Client: The target is a 4-oxalocrotonate tautomerase-like domain-containing protein from Pseudomonadota, possibly just one domain of it. The binder is an 87-residue minibinder.

Target sequence: MPIIRITVPEGTELSKKDIIRTEIKSAVLRTLAPKETKYDYVSVSEAHGVIGDGLPVVDVDLRPGREAERKKALVDAIARILFDALNVDSKDIYVLFRENVAENHYTGGSPLPEWKPASHLDSSDQ

Starting binder: SEEVIKELERLKKEFKEEMEEAMKEFRKDPKKGVEKALKVIQKYAQKFSDALYKDQSKEAIEAYDFAMEPVRAYRSLFFKIEEKLNQ

Predicted complex (target, then binder):
Amino acid sequence: MPIIRITVPEGTELSKKDIIRTEIKSAVLRTLAPKETKYDYVSVSEAHGVIGDGLPVVDVDLRPGREAERKKALVDAIARILFDALNVDSKDIYVLFRENVAENHYTGGSPLPEWKPASHLDSSDQ
Amino acid sequence: SEEVIKELERLKKEFKEEMEEAMKEFRKDPKKGVEKALKVIQKYAQKFSDALYKDQSKEAIEAYDFAMEPVRAYRSLFFKIEEKLNQ
């Protein structure tokens, strides 16, 4: 399951942070095709200080192997969510993907398997 | 699945009913009404998201997007209202 950290300006209302977290969780399901969906790792935090105009930063930690189309789709979904909640233009949103080999991700004391896209047949079966 | 799509349609109807109650509260007490409306929005955004955890088929995703259209519209409206009330 990818880890998504959204940094928003100091003073962002709790209602906005809650909705951003919920909708980005759904965007991950629609775009990154996680194999396990029981848990999500989406969090929103406030930054103290100024990066430009205090614009949102989004960090995505995941295993390698997601296609560029999936990443672009997630970026576009995040942009719509943040525009609706914070009135931020997509040009002003910074999204960083950080890929790390599957063996460096641990859950329950065990490393994750490699992430691979399903074949067309495997995708249509489920 | 058909069950997830049926659940999304039921949740959409429930959202409409609870949002109408929040709109009545908003007309009486704008600050309380905004709080109630945003809570209803969050509640149903979570319920629709939970339905997607059960089924990520193309059909379920399309049903989710359709169900979420009014939620997003009300959210945009009430976020703007909340900002003005906090000025």

What is the site like?

Consultant: It follows the target's helix from Ser15 to Arg30, with helical Asp84 and Ala85 alongside and loop residues Met1, Glu13, Thr37, Tyr39 and Asp40 around it. All structures and outcomes here are computed, not measured. Each replacement is made in the binder and compared with the reference, the best design so far. Initially that is the starting binder, which the model cannot place reliably on the target.

Client: What does D65E do in helix 3, where Asp65 has no dependable contacts?

Consultant: The design is about level with the reference in silico, and its placement stays uncertain. Lengthening the side chain while keeping its charge seems to matter little.

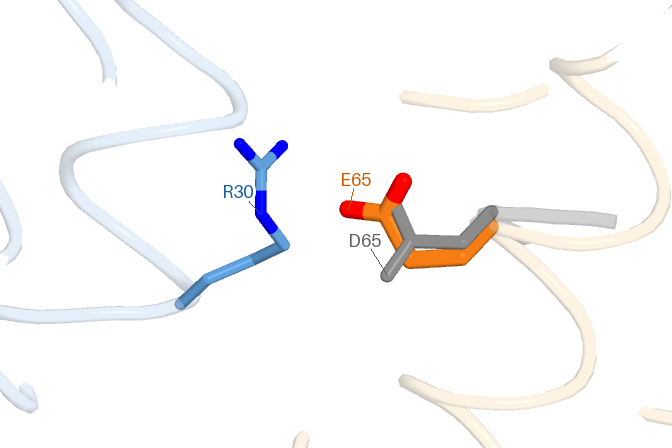
D65E is shown near target Arg30, with the old side chain gray, the new one orange and target residues blue. In every panel, a dashed line is a polar contact in that particular model; the description keeps to bonds found in a majority of the models.

Client: And S76H, in the same helix? Ser76 has no established partner either.

Consultant: It roughly ties in silico, so the reference stays. Trading a small hydroxyl side chain for an imidazole ring does not settle the binding mode.

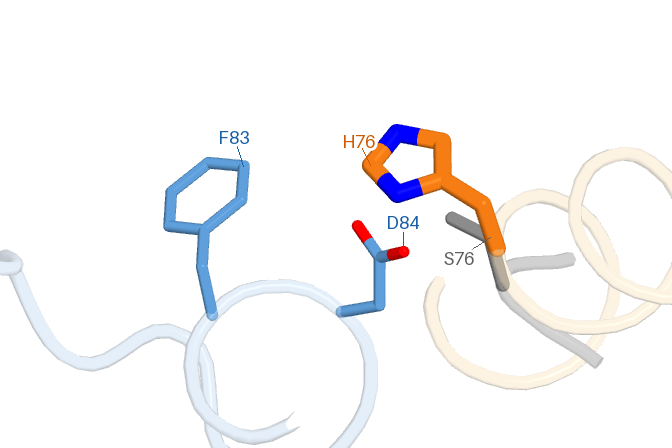
S76H is shown with target Phe83 and Asp84.

Client: What about Y64H, at another helix 3 residue whose contacts are unknown?

Consultant: This design underperforms in silico and still lacks a reliable position. Histidine is smaller and more polar, so it may offer less surface to bury, though no contacts confirm that.

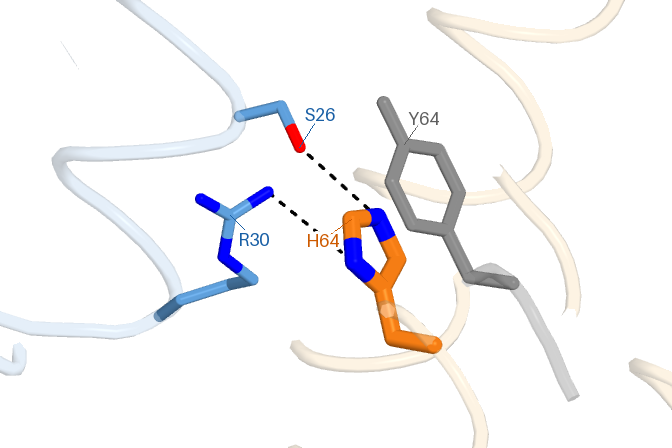
Y64H is shown with target Ser26 and Arg30.

Client: Suppose the same tyrosine becomes arginine, Y64R?

Consultant: Arginine also underperforms in silico, with the pose unresolved. Both results suggest that tyrosine's broad, neutral ring is useful, and Tyr64 stays.

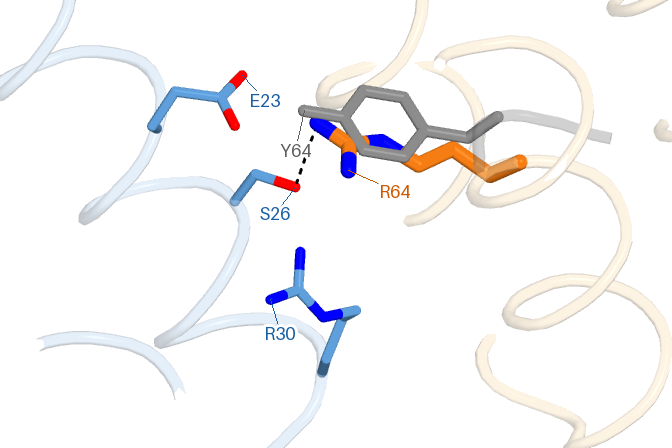
Y64R is shown with target Glu23, Ser26 and Arg30.

Client: How does R72Y fare? Arg72, also in helix 3, has no assignable contacts.

Consultant: It outperforms the reference in silico by a wide margin and takes its place. The binder now docks convincingly, with Tyr72 against the target's Glu23. A rigid ring may cover that glutamate's carbon chain better than flexible arginine does. Later designs inherit Tyr72.

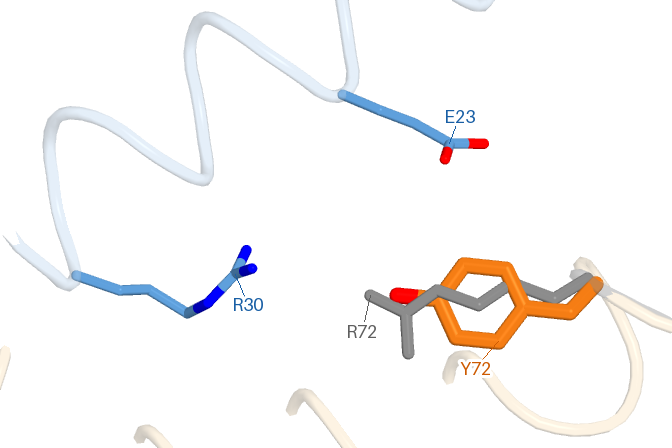
R72Y is shown with target Glu23 and Arg30.

Client: In helix 2, Leu38 touches the target's Ser15. What comes of L38V?

Consultant: The design underperforms heavily in silico, and the docking becomes uncertain again. Valine is shorter and branches next to the backbone, which may spoil the local fit or weaken the helix.

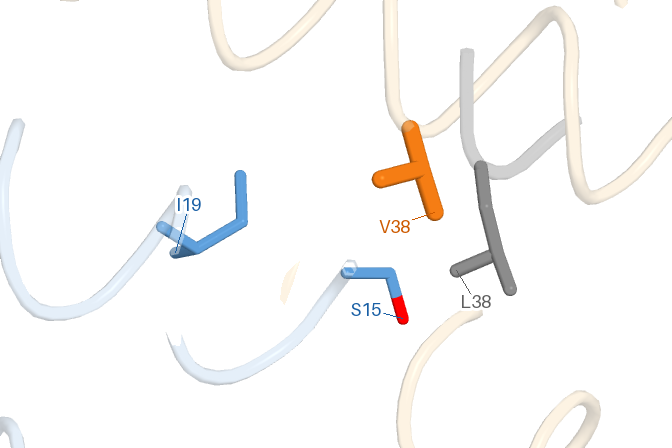
L38V is shown with target Ser15 and Ile19.

Client: Phe79 in helix 3 rests against the target's Lys16, Ile19 and Ala85. What about F79M?

Consultant: Methionine underperforms by a long way in silico, leaving no trustworthy pose. It is hydrophobic too, but this largely nonpolar patch probably needs the breadth and rigidity of a ring.

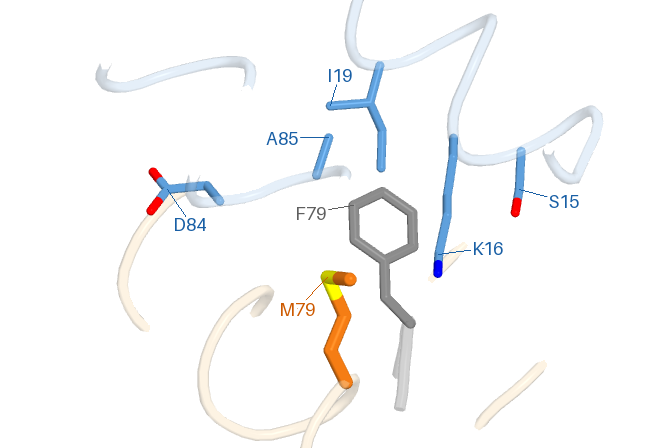
F79M is shown with target Ser15, Lys16, Ile19, Asp84 and Ala85.

Client: Arg75, in helix 3, lies against the target's Glu23 and Asp84 and forms salt bridges with both. How does R75K compare?

Consultant: In silico, it underperforms sharply. Yet Lys75 keeps both salt bridges and adds a contact with the target's Ile19. Elsewhere, the binder's Phe79 reaches Asp84, while its Met68 loses Glu23. These changes do not readily explain so large a drop. Arginine's broad guanidinium group may span the two acids better than lysine's single amine.

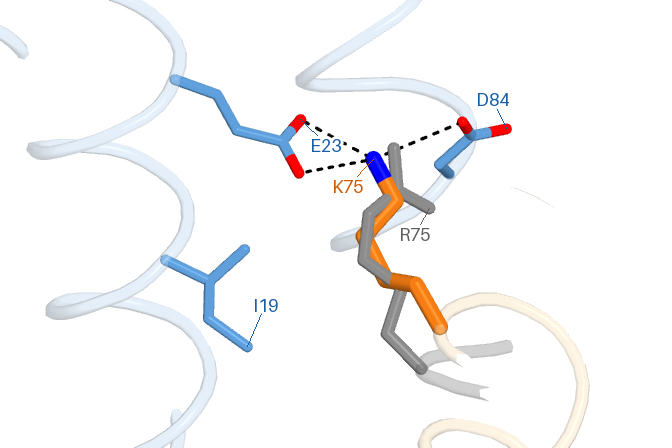
R75K is shown with target Ile19, Glu23 and Asp84.

Client: Back at Leu38, beside the target's Ser15, what does L38I give?

Consultant: It underperforms severely in silico and cannot be placed with confidence. Isoleucine matches leucine in size but branches early, as valine does, so shape or helix preference probably matters more than bulk.

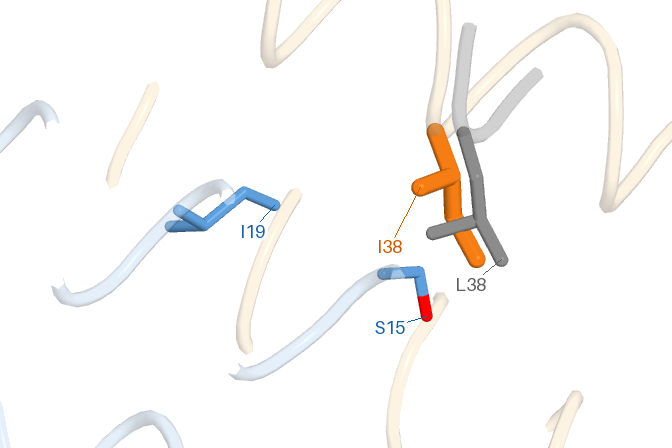
L38I is shown with target Ser15 and Ile19.

Client: Leu52 in helix 2 meets the target's Arg30. What happens with L52N?

Consultant: The design greatly underperforms in silico, and the pose is no longer dependable. Leucine can shelter the carbon portion of an arginine side chain. Asparagine is polar and less suited to helices, and either trait could be responsible.

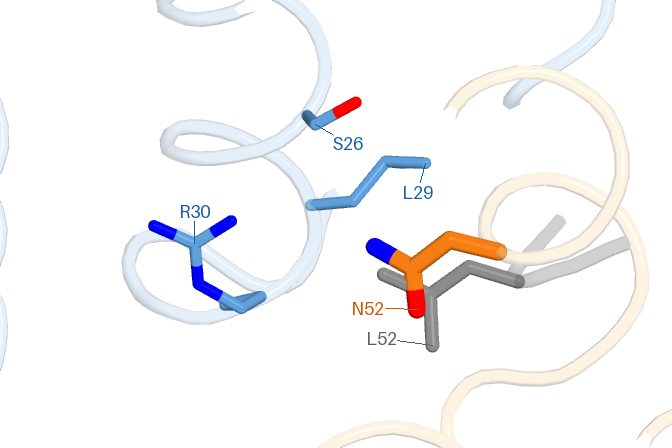
L52N is shown with target Ser26, Leu29 and Arg30.

Client: What about R75L, at the arginine bridging the target's Glu23 and Asp84?

Consultant: Leucine underperforms by a large margin in silico, without a clear binding mode. It cannot form salt bridges and would likely leave two acids facing a nonpolar group. Since lysine also falls short, arginine's geometry seems to count along with its charge.

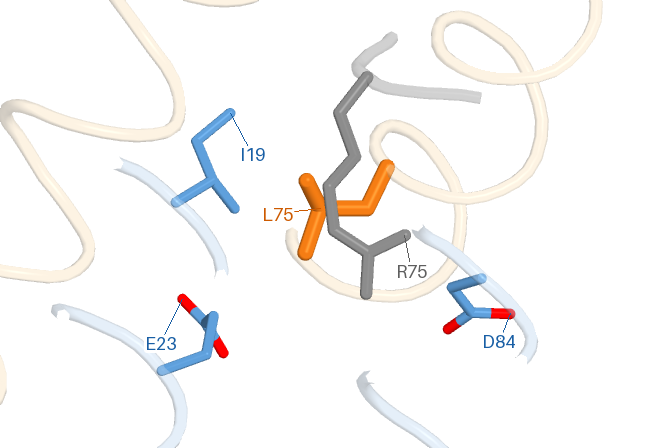
R75L is shown with target Ile19, Glu23 and Asp84.

Client: In the current reference, Tyr64 hydrogen-bonds to the target's Ser26 and lies against both Ser26 and Arg30. How does Y64E do?

Consultant: It underperforms drastically in silico, and the model loses the placement. Glutamate could in principle pair with Arg30, but like histidine and arginine earlier, it lacks the phenol group. Tyrosine probably suits this spot by covering surface and hydrogen-bonding at once.

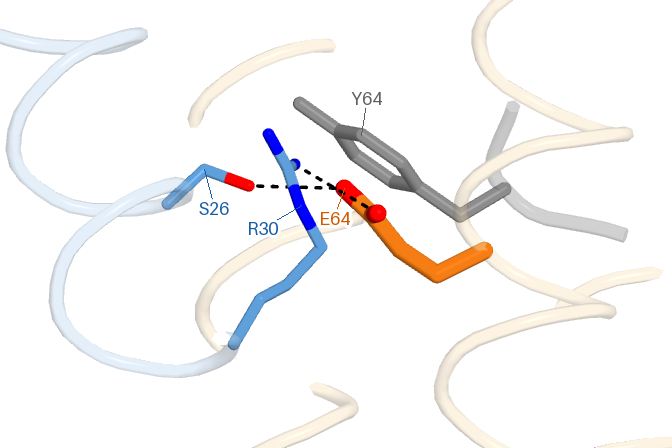
Y64E is shown with target Ser26 and Arg30.

Client: And F79S, at the ring touching the target's Lys16, Ile19 and Ala85?

Consultant: Here the design strongly underperforms in silico, with no settled pose. Small, polar serine would leave the patch uncovered. Together with methionine, it points to a need for a large, flat hydrophobic group.

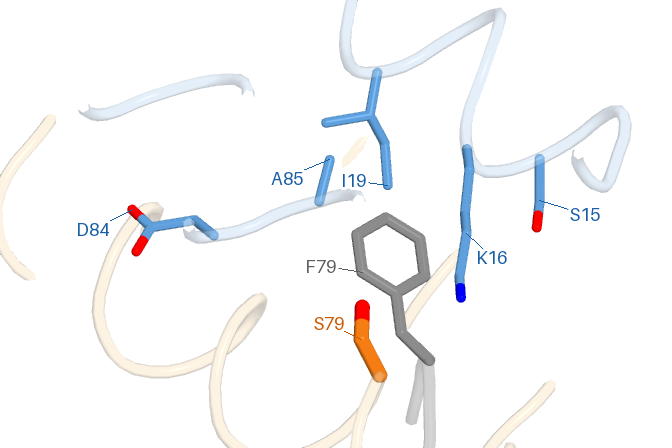
F79S is shown with target Ser15, Lys16, Ile19, Asp84 and Ala85.

Client: What does R75Y do to the position paired with the target's Glu23 and Asp84?

Consultant: Tyrosine underperforms badly in silico, and the docking is unreliable. Its hydroxyl can hydrogen-bond, but a neutral ring cannot balance two negative charges. The replacement that helps at position 72 does not transfer here, and Arg75 stays.

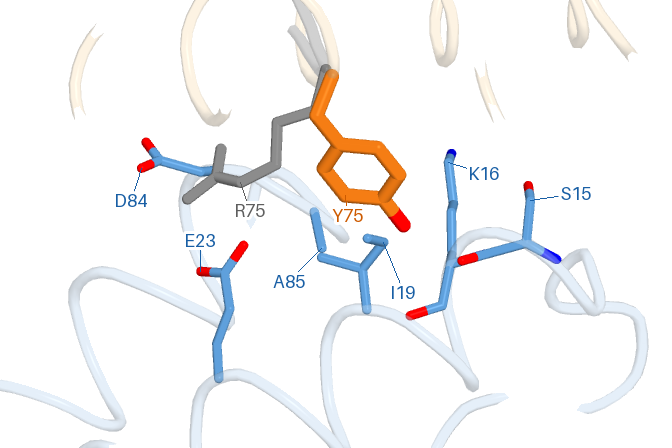
R75Y, laid onto the earlier design's pose, is shown with target Ser15, Lys16, Ile19, Glu23, Asp84 and Ala85.

Client: Gln42 in helix 2 touches the target's Asp18 and hydrogen-bonds to Thr22. What about Q42H?

Consultant: This design far outperforms the reference in silico and succeeds it. His42 keeps the Thr22 hydrogen bond, adds one to the backbone of Asp18, and nestles against Asp18, Ile19 and Thr22. The binder's Leu52 also gains a contact with the target's Leu29. The imidazole likely helps by combining hydrogen bonding with a compact, flat surface. His42 is carried forward.

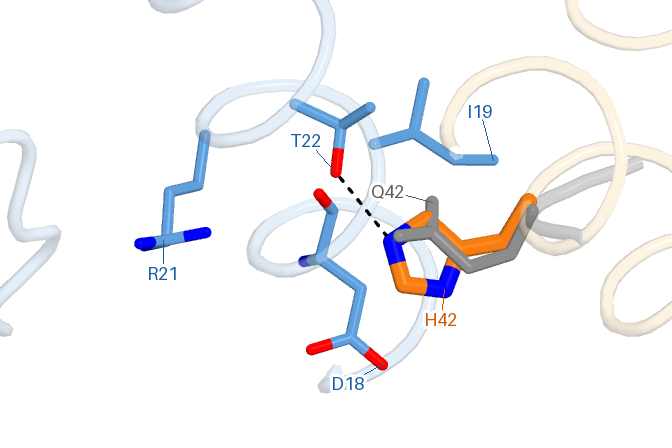
Q42H is shown with target Asp18, Ile19, Arg21 and Thr22.

Client: Tyr53 in helix 2 sits against the target's Lys25, Leu29 and Thr37. How does Y53F turn out?

Consultant: It underperforms steeply in silico and has no secure pose. Only the hydroxyl is removed, and no hydrogen bond is assigned to it, so the contacts do not explain the loss. A polar tip may simply suit these partly polar surroundings.

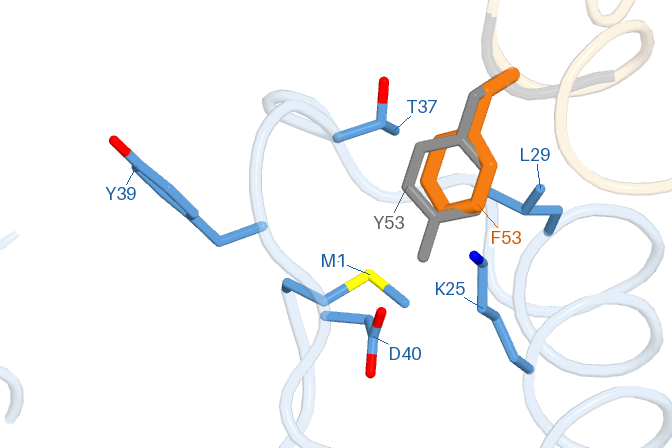
Y53F is shown with target Met1, Lys25, Leu29, Thr37, Tyr39 and Asp40.

Client: Glu83 in helix 3 leans on the target's Lys16 and forms a salt bridge with it. What does E83D do?

Consultant: The design outperforms in silico, though by less than the earlier gains, and becomes the reference. Asp83 keeps the salt bridge but no longer leans on Lys16, and it comes close to the target's similarly charged Glu13. Those contacts do not account for the improvement, although a shorter side chain might hold the bridge with less flexibility.

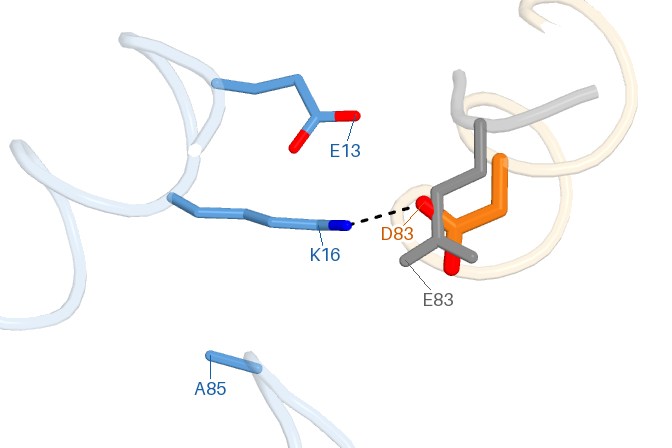
E83D is shown with target Glu13, Lys16 and Ala85.

Client: Which design is best overall?

Consultant: The one carrying R72Y, Q42H and E83D. It far outperforms the start in silico and has a confidently predicted interface, though whether it really binds is unknown.

Final binder: SEEVIKELERLKKEFKEEMEEAMKEFRKDPKKGVEKALKVIHKYAQKFSDALYKDQSKEAIEAYDFAMEPVYAYRSLFFKIEDKLNQ

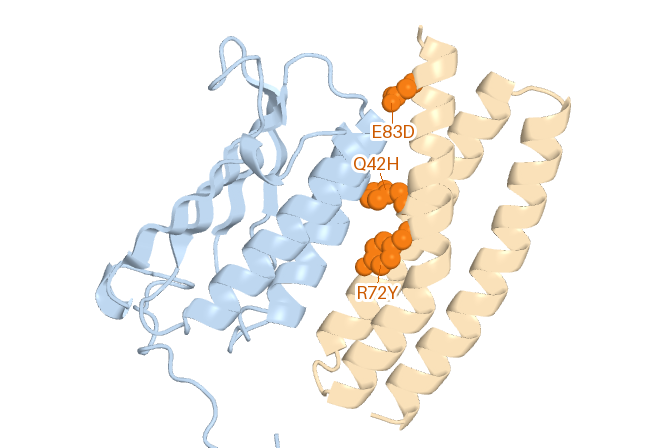
The whole final complex is shown with the target pale blue, the binder pale orange and the side chains that differ from the start as orange spheres.

Client: So what does this target want from a binder?

Consultant: The predictions favor two binder helices lying along the target's Ser15 to Arg30 helix. On helix 2, they favor leucine at 38 beside Ser15, histidine at 42 hydrogen-bonding to Thr22 and the Asp18 backbone, leucine at 52 against Leu29 and Arg30, and tyrosine at 53 by Lys25, Leu29 and Thr37.

On helix 3, they favor tyrosine at 64 for Ser26 and Arg30, tyrosine at 72 against Glu23, arginine at 75 between Glu23 and Asp84, phenylalanine at 79 over Lys16, Ile19 and Ala85, and aspartate at 83 paired with Lys16. The binder's Gln46, Ser49, Ile61, Met68, Glu82 and Asn86 also make contact, but their preferences are untested.

The predictions disfavor early branching at 38, a small polar residue at 52, removing the hydroxyl at 53, and giving up the six-membered ring at 64 or 79. At 75, even lysine is a poor substitute. On this surface, matching charge or hydrophobicity appears insufficient unless the side chain's shape fits as well.